Side-chain swaps in a nanobody against a Rhizobiaceae DUF982 protein

A binder at this site has to cover exposed hydrocarbon while accommodating charges of both signs. The target, a DUF982 domain-containing protein from Rhizobiaceae (possibly one domain of it), presents a largely helical face on which leucines and a tyrosine lie among glutamates, arginines and a lysine. The binder is a 122-residue nanobody with three variable loops, CDR1 to CDR3. All structures and binding changes described here come from computation, and none is confirmed by measurement.

Target sequence: MSTLVIESDFTVAWKVPVQVRVGRGFVESVRGPEEGLQYLSYRWPVTSGTCYDEARLKCLRALQKRFPCEAARDAFILAAQEARMLAS

Starting nanobody: QVQLVESGGGSVQAGGSLRLSCAASGSISSFNRVGWYRQAPGKQRELVAAISSDGIPNYADFVKGRFTISRDNAKNTVYLQMNSLKPEDTAVYYCKALEILEDERGDVDFYWGQGTQVTVSS

Computed backbone of the complex, before any changes:
């Protein structure tokens, strides 16, 4: 019998949310790679570019446990900088 | 078009339990990830729990030990069992699904349900 150790409480959230601004709206917190993908898919001004493509891929892979969650945060920040959406 | 329908919301007293259901019009097994978000008045919508197609759950920190997400592919439904409910759990709970598209870019789509109200009184 093989025992599969599955973490039943697996959290995919960033330790520090990323602050972004969509257009002229309020600053919003992006709390992890799933929310990151939501923003990249529906709230981004231009859905293309090297940083954009990397952020989408890395956030998705982080949700699939195939990429480090905090490294996906780094990629998301670069995409937000590319799109001039990073608030700070 | 994919539709997600939530049910199981309602009013309970603190310490009570509710089970939310999310039924999909398409096959739930085709989604990479299905889960629950909640939104209380004046707050940003926040992740509660999600479950991947391979059955691995994720939980927000505030959930630990109280809620359990599960999926039943035969019934095409994802469940959120909510125990030990607190007044701060009062919110509209939304089902959300993520689908990876079969295209060259690997585009993703998200789908939202209409939401179901959960009210926890003291």
């Amino acid at each position: 019998m093989s025992t599969l150790v599955i973490e039943s409480d697996f959290t995919v959230a960033w330790k520090v949310p990323v602050q972004v601004r969509v257009g002229r709206g309020f600053v919003e917190s992006v709390r992890g790679p799933e929310e990151g993908l939501q923003y990249l898919s529906y709230r981004w001004p231009v859905t293309s570019g090297t940083c954009y493509d990397e952020a989408r891929l890395k956030c998705l892979r982080a949700l699939q446990k195939r990429f480090p969650c905090e490294a996906a945060r780094d990629a998301f920040i670069l995409a937000a900088q590319e799109a001039r959406m990073l608030a700070s | 078009q994919v539709q997600l329908v939530e049910s199981g919301g309602g009013s309970v007293q603190a310490g009570g339990s509710l089970r939310l259901s999310c039924a999909a019009s398409g096959s739930i097994s085709s989604f990479n990830r299905v889960g629950w978000y909640r939104q209380a008045p004046g707050k940003q919508r926040e992740l509660v729990a999600a479950i991947s197609s391979d059955g691995i759950p994720n939980y927000a920190d505030f959930v630990k030990g109280r809620f359990t997400i599960s999926r039943d592919n035969a019934k095409n439904t994802v469940y959120l069992q909510m125990n030990s409910l607190k007044p701060e759990d009062t919110a509209v709970y939304y089902c959300k699904a993520l689908e990876i598209l079969e295209d060259e870019r690997g585009d993703v789509d998200f789908y939202w349900g209409q939401g179901t109200q959960v009210t926890v009184s003291s």

Numbering runs sequentially along each chain, not by an antibody scheme. Swaps are always in the binder, and each mutant is built from and compared with the running best, initially the starting nanobody.

(1) Y59S shortens a CDR2 tyrosine that has no consistent contact with the target. Taken alone, this mutant may well bind as tightly as the running best, by prediction, and it is not kept. The serine grazes target V12, and binder I100 gains a contact with target Q64. The ring appears to contribute little.

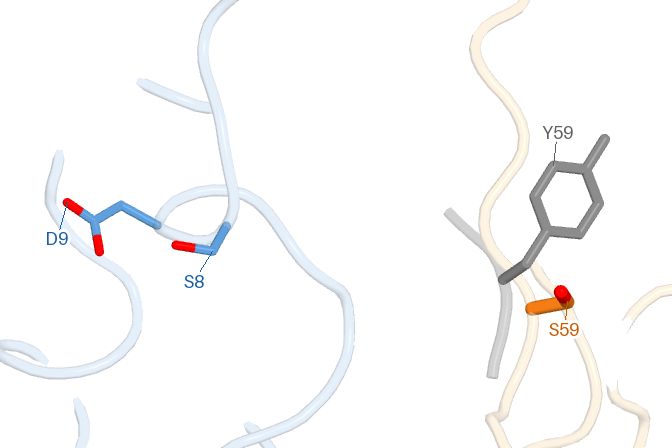
Y59S near target S8 and D9, with the old side chain in gray, the new one in orange and target residues in blue. Dashes in these pictures mark polar contacts in a single prediction; the text follows the consensus of the predictions, so the two can differ.

(2) R33M replaces a CDR1 arginine that lies against target E34 and L63 and forms a salt bridge with E34. For binding, the swap is predicted to be detrimental, and it is dropped. The mutant cannot be placed reliably on the target. Methionine is long and flexible but uncharged, so the missing salt bridge is a plausible cause.

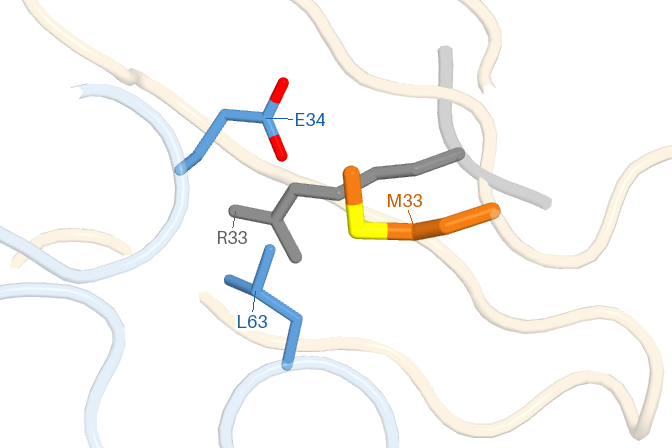
R33M with target E34 and L63.

(3) R33L puts a branched hydrocarbon in place of the same arginine, beside target E34 and L63. With leucine here, predicted affinity falls, and arginine stays. Again no dependable binding arrangement emerges. Leucine might suit target L63, but it offers nothing to the carboxylate of E34.

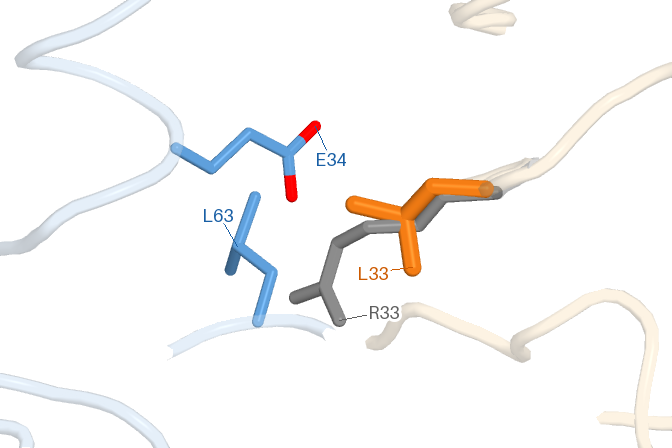
R33L with target E34 and L63, the mutant laid onto the earlier design's pose.

(4) N58D turns a CDR2 asparagine that rests on target V12 into an acid of nearly the same shape. The mutant is expected to bind more tightly and becomes the running best. D58 keeps the V12 contact and adds a salt bridge to target K65, while binder L47 and V108 settle against target V12 and L37, respectively. The gain probably comes from supplying a complementary charge without disturbing the fit.

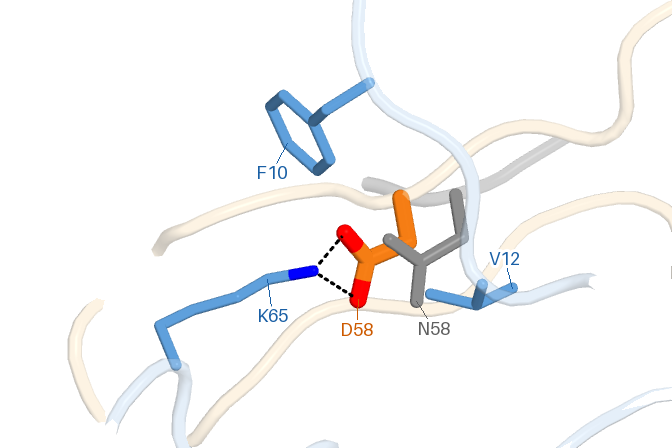
N58D with target F10, V12 and K65.

(5) R33S, made with D58 in place, cuts the arginine that meets target E34 and L63 down to a small hydroxyl side chain. The computed effect on binding is strongly detrimental, and the swap is discarded. No trustworthy complex is obtained. Serine presumably lacks both the charge to pair with E34 and the reach to cover L63.

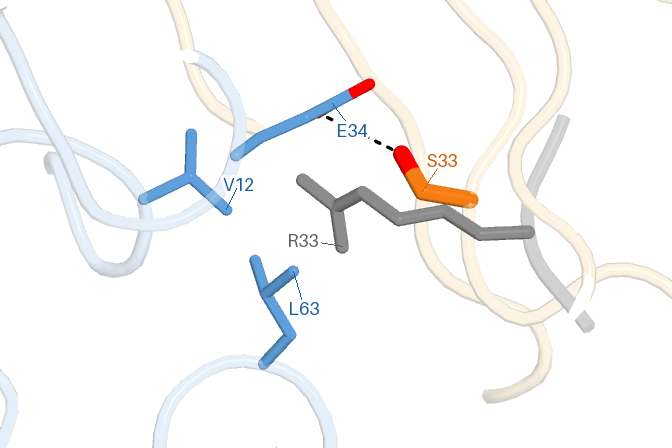
R33S with target V12, E34 and L63.

(6) G106A adds a methyl group to a CDR3 glycine whose backbone hydrogen-bonds to target R56. Predicted affinity holds, and the running best is unchanged. Alanine keeps the backbone bond, although neighboring binder D107 loses its salt bridge to R56. There seems to be room for a methyl group, and that salt bridge may matter little.

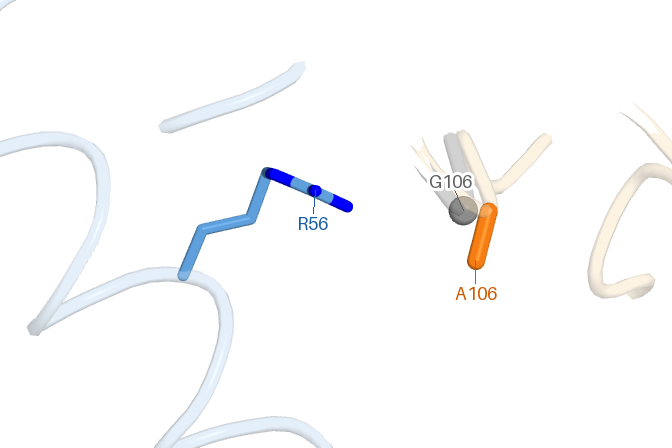
G106A with target R56.

(7) R33K exchanges the arginine at target E34 and L63 for another long cation. In the model, this mutant binds far less tightly than the running best, so it is set aside. Its position on the target is unresolved, and positive charge alone therefore seems insufficient. The failure of methionine, leucine, serine and lysine points to arginine's combination of reach and a flat guanidinium group, which can donate several hydrogen bonds.

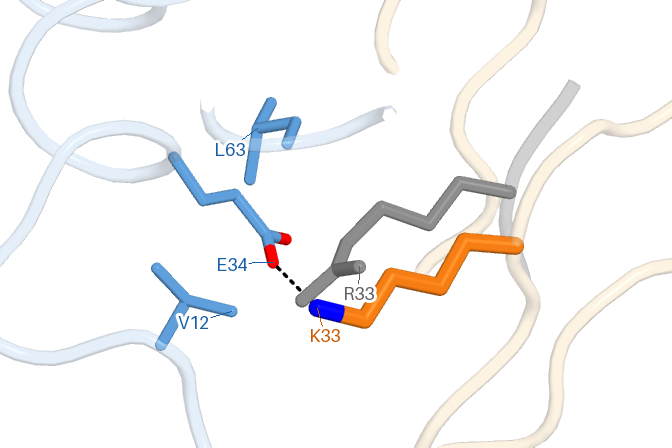
R33K with target V12, E34 and L63.

(8) F110I replaces a CDR3 phenylalanine that nestles against target L37, Q38 and Y42 and hydrogen-bonds to Y42 through its backbone. The swap is predicted to be highly detrimental and is not adopted. The mutant has no reliable placement. Isoleucine is hydrophobic too, but its shorter, branched side chain probably cannot cover the same surface as a flat ring.

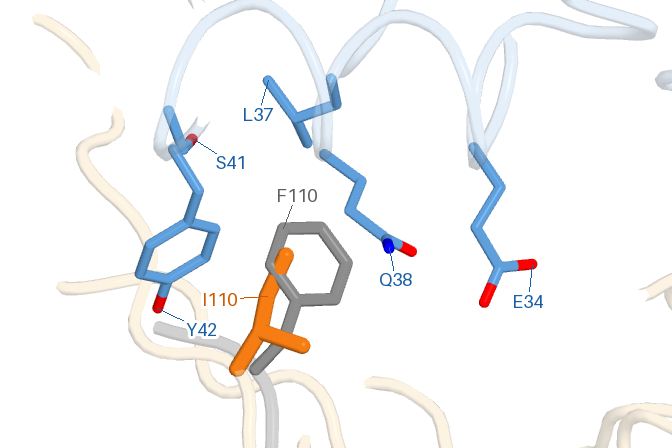
F110I with target E34, L37, Q38, S41 and Y42.

(9) R105S removes a CDR3 arginine that hydrogen-bonds to the backbone of target T47 and, through its own backbone, to target R56, whose positive charge lies close by. With serine here, predicted affinity rises sharply, and N58D/R105S becomes the running best. The backbone bond from position 105 to R56 survives, while the T47 bond and the bond from binder G106 to R56 disappear. Binder D103 now makes a salt bridge and a backbone hydrogen bond with target R61, plus a hydrogen bond with target Q64. Removing a bulky cation from beside R56 likely relieves repulsion and lets the loop settle differently.

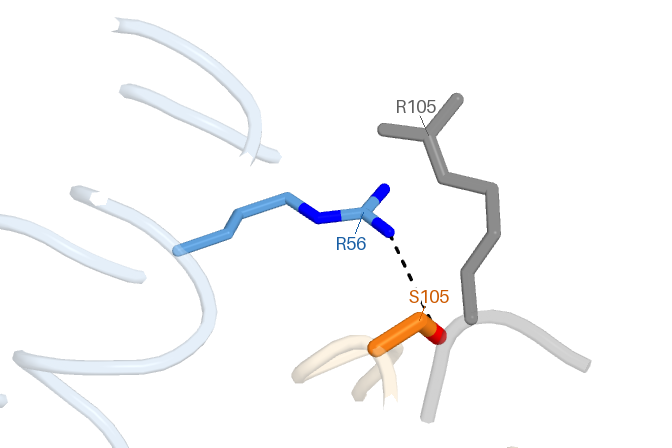
R105S with target R56, the old binder laid onto the new pose.

(10) P57T replaces a CDR2 proline that makes no lasting target contact. This mutant is expected to bind about as tightly as the running best and is not carried forward. Threonine is likewise out of contact, though adjacent binder I56 now leans on target K65. Proline's backbone rigidity appears unnecessary here.

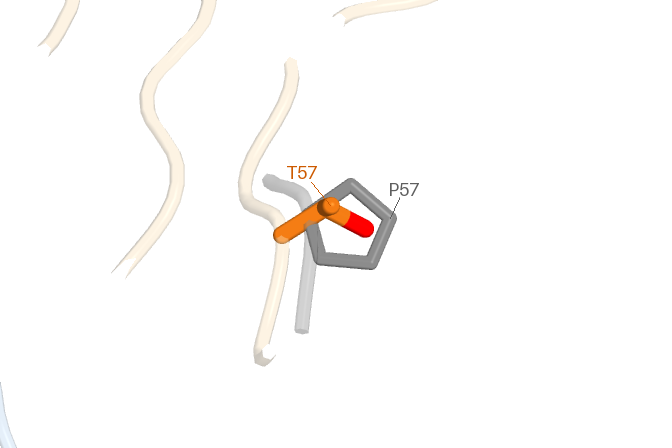
P57T, with no target residue close enough to be drawn.

(11) S105K places a long cation where serine makes a backbone hydrogen bond to target R56. For binding, this is computed to be strongly detrimental, and serine is retained. Lysine keeps that bond and binder G106 regains its own, but D103 loses its links to target R61 and Q64. The loop thus resembles its arginine form in these respects. Both long cations seem to oppose the better arrangement, although these mutants do not separate charge from size.

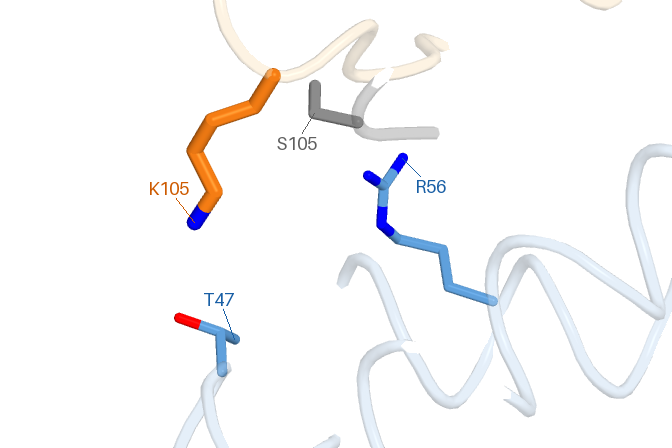
S105K with target T47 and R56, the old binder laid onto the new pose.

(12) S29F installs an aromatic ring at a CDR1 serine with no regular target contact. Modelled affinity stays about level, and the swap is left behind. The phenylalanine finds no stable partner either, so the added hydrophobic surface probably goes unused.

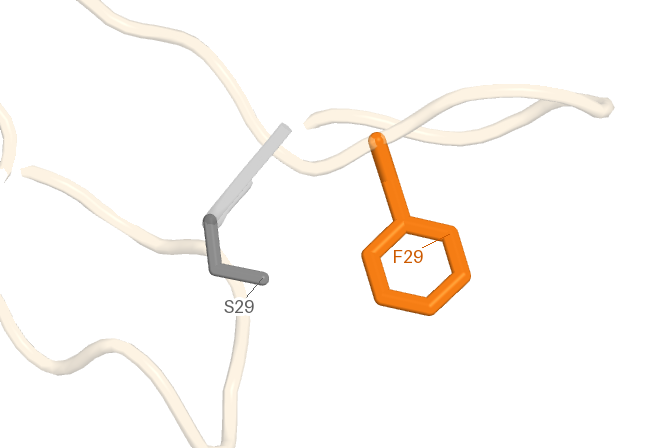
S29F, the old binder laid onto the new pose, with no target residue close enough to be drawn.

(13) I56S shrinks a CDR2 isoleucine that has no persistent target contact in the running best. The mutant may well bind just as tightly, according to the prediction, and isoleucine stays. The serine brushes target K65, binder D103 gains a salt bridge to target R66, and binder K96 no longer presses against target E34. These shifts either offset one another or count for little.

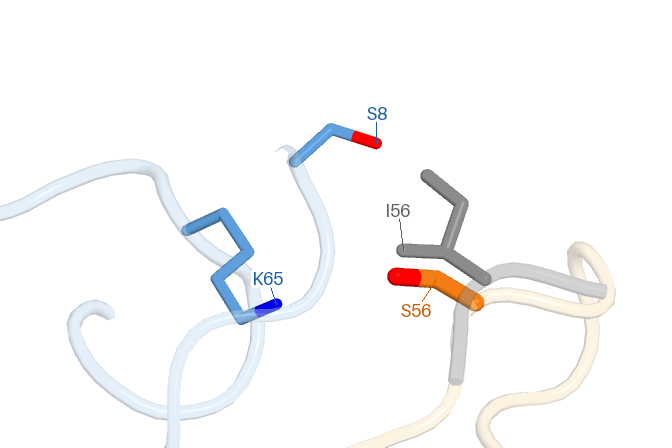
I56S with target S8 and K65.

(14) K96R alters a lysine at the base of CDR3 that lies against target E34, forms a salt bridge with it and hydrogen-bonds to target Q38. The predicted effect is markedly detrimental, so lysine is kept. Arginine makes all the same contacts, and the only loss is a salt bridge elsewhere, from binder E104 to target R61. The larger head group may shift the loop, but the contacts do not clearly explain so large a drop.

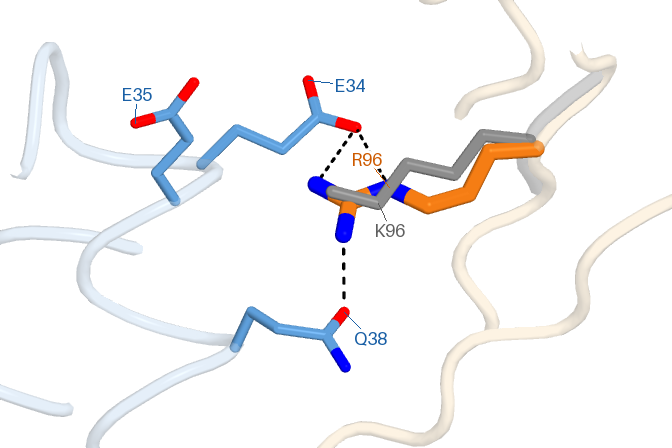
K96R with target E34, E35 and Q38.

(15) D109W puts a large aromatic side chain in place of a CDR3 aspartate that hydrogen-bonds to target Y42. Predicted affinity falls steeply, and the swap is rejected. No convincing complex is found. Tryptophan removes a good hydrogen-bond acceptor and a negative charge while adding bulk, and any of these could be responsible.

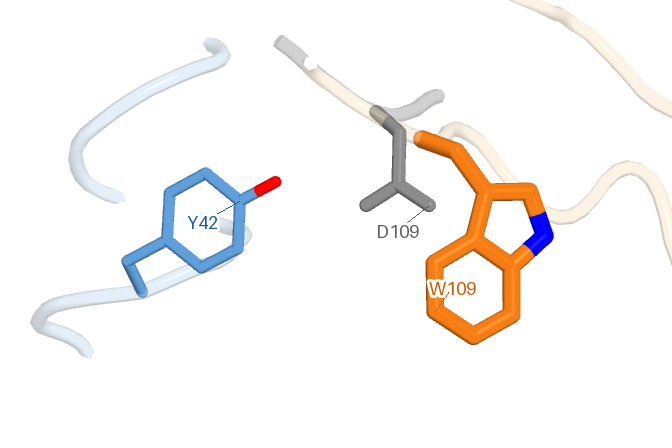
D109W with target Y42.

(16) F110L substitutes leucine for the phenylalanine, which in the running best touches target E34, L37, Q38 and Y42 and retains its backbone bond to Y42. The mutant is predicted to bind far less tightly and is not kept. As with isoleucine, no dependable placement results. Two aliphatic replacements faring alike suggests that the ring's size and flatness matter beyond simple hydrophobicity.

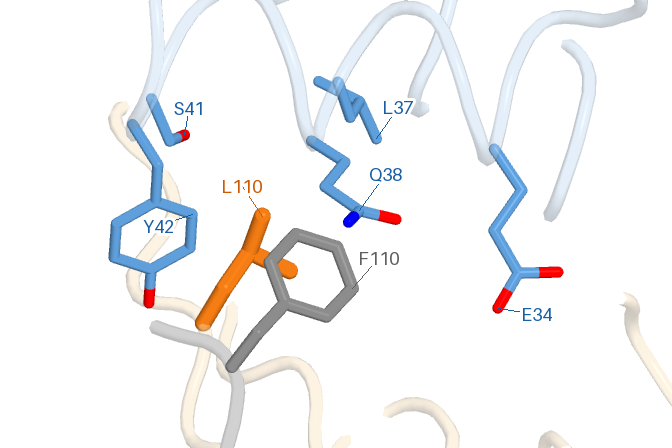
F110L with target E34, L37, Q38, S41 and Y42.

The best design overall is N58D/R105S. It is predicted to bind far better than the starting nanobody, and its interface is modelled with moderate confidence.

Final nanobody: QVQLVESGGGSVQAGGSLRLSCAASGSISSFNRVGWYRQAPGKQRELVAAISSDGIPDYADFVKGRFTISRDNAKNTVYLQMNSLKPEDTAVYYCKALEILEDESGDVDFYWGQGTQVTVSS

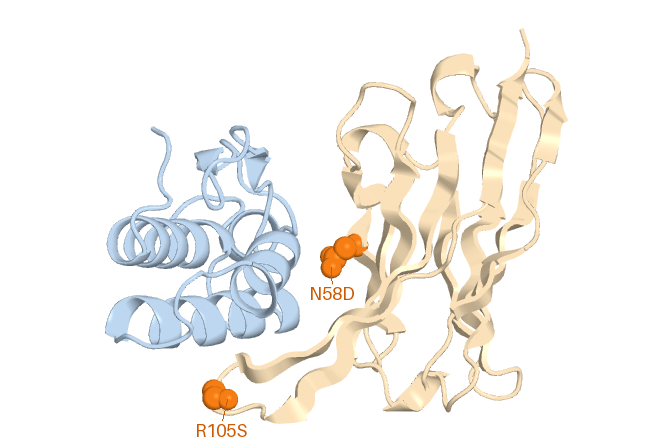
The whole final complex, with the target in pale blue, the binder in pale orange and the side chains that differ from the start as orange spheres.

The predictions favor a binder that meets target E34 with two particular cations, arginine at 33 and lysine at 96, and covers target L37, Q38 and Y42 with phenylalanine at 110. Beside that ring, aspartate at 109 is preferred to tryptophan as a partner for target Y42. Binder L47, I100 and V108 add hydrophobic contact with target V12, L60 and L37, though they are not varied here.

On the basic side of the site, the predictions favor aspartate at 58 opposite target K65 and a small, neutral serine at 105 beside target R56, an arrangement in which binder D103 and E104 pair with target R61. Binder positions 29, 56, 57, 59 and 106 tolerate the swaps tried without a clear gain. The changes to avoid are a long cation at 105, any of the tested replacements for R33, a bulky aromatic at 109, an aliphatic side chain at 110, and even the seemingly conservative exchange of K96 for arginine.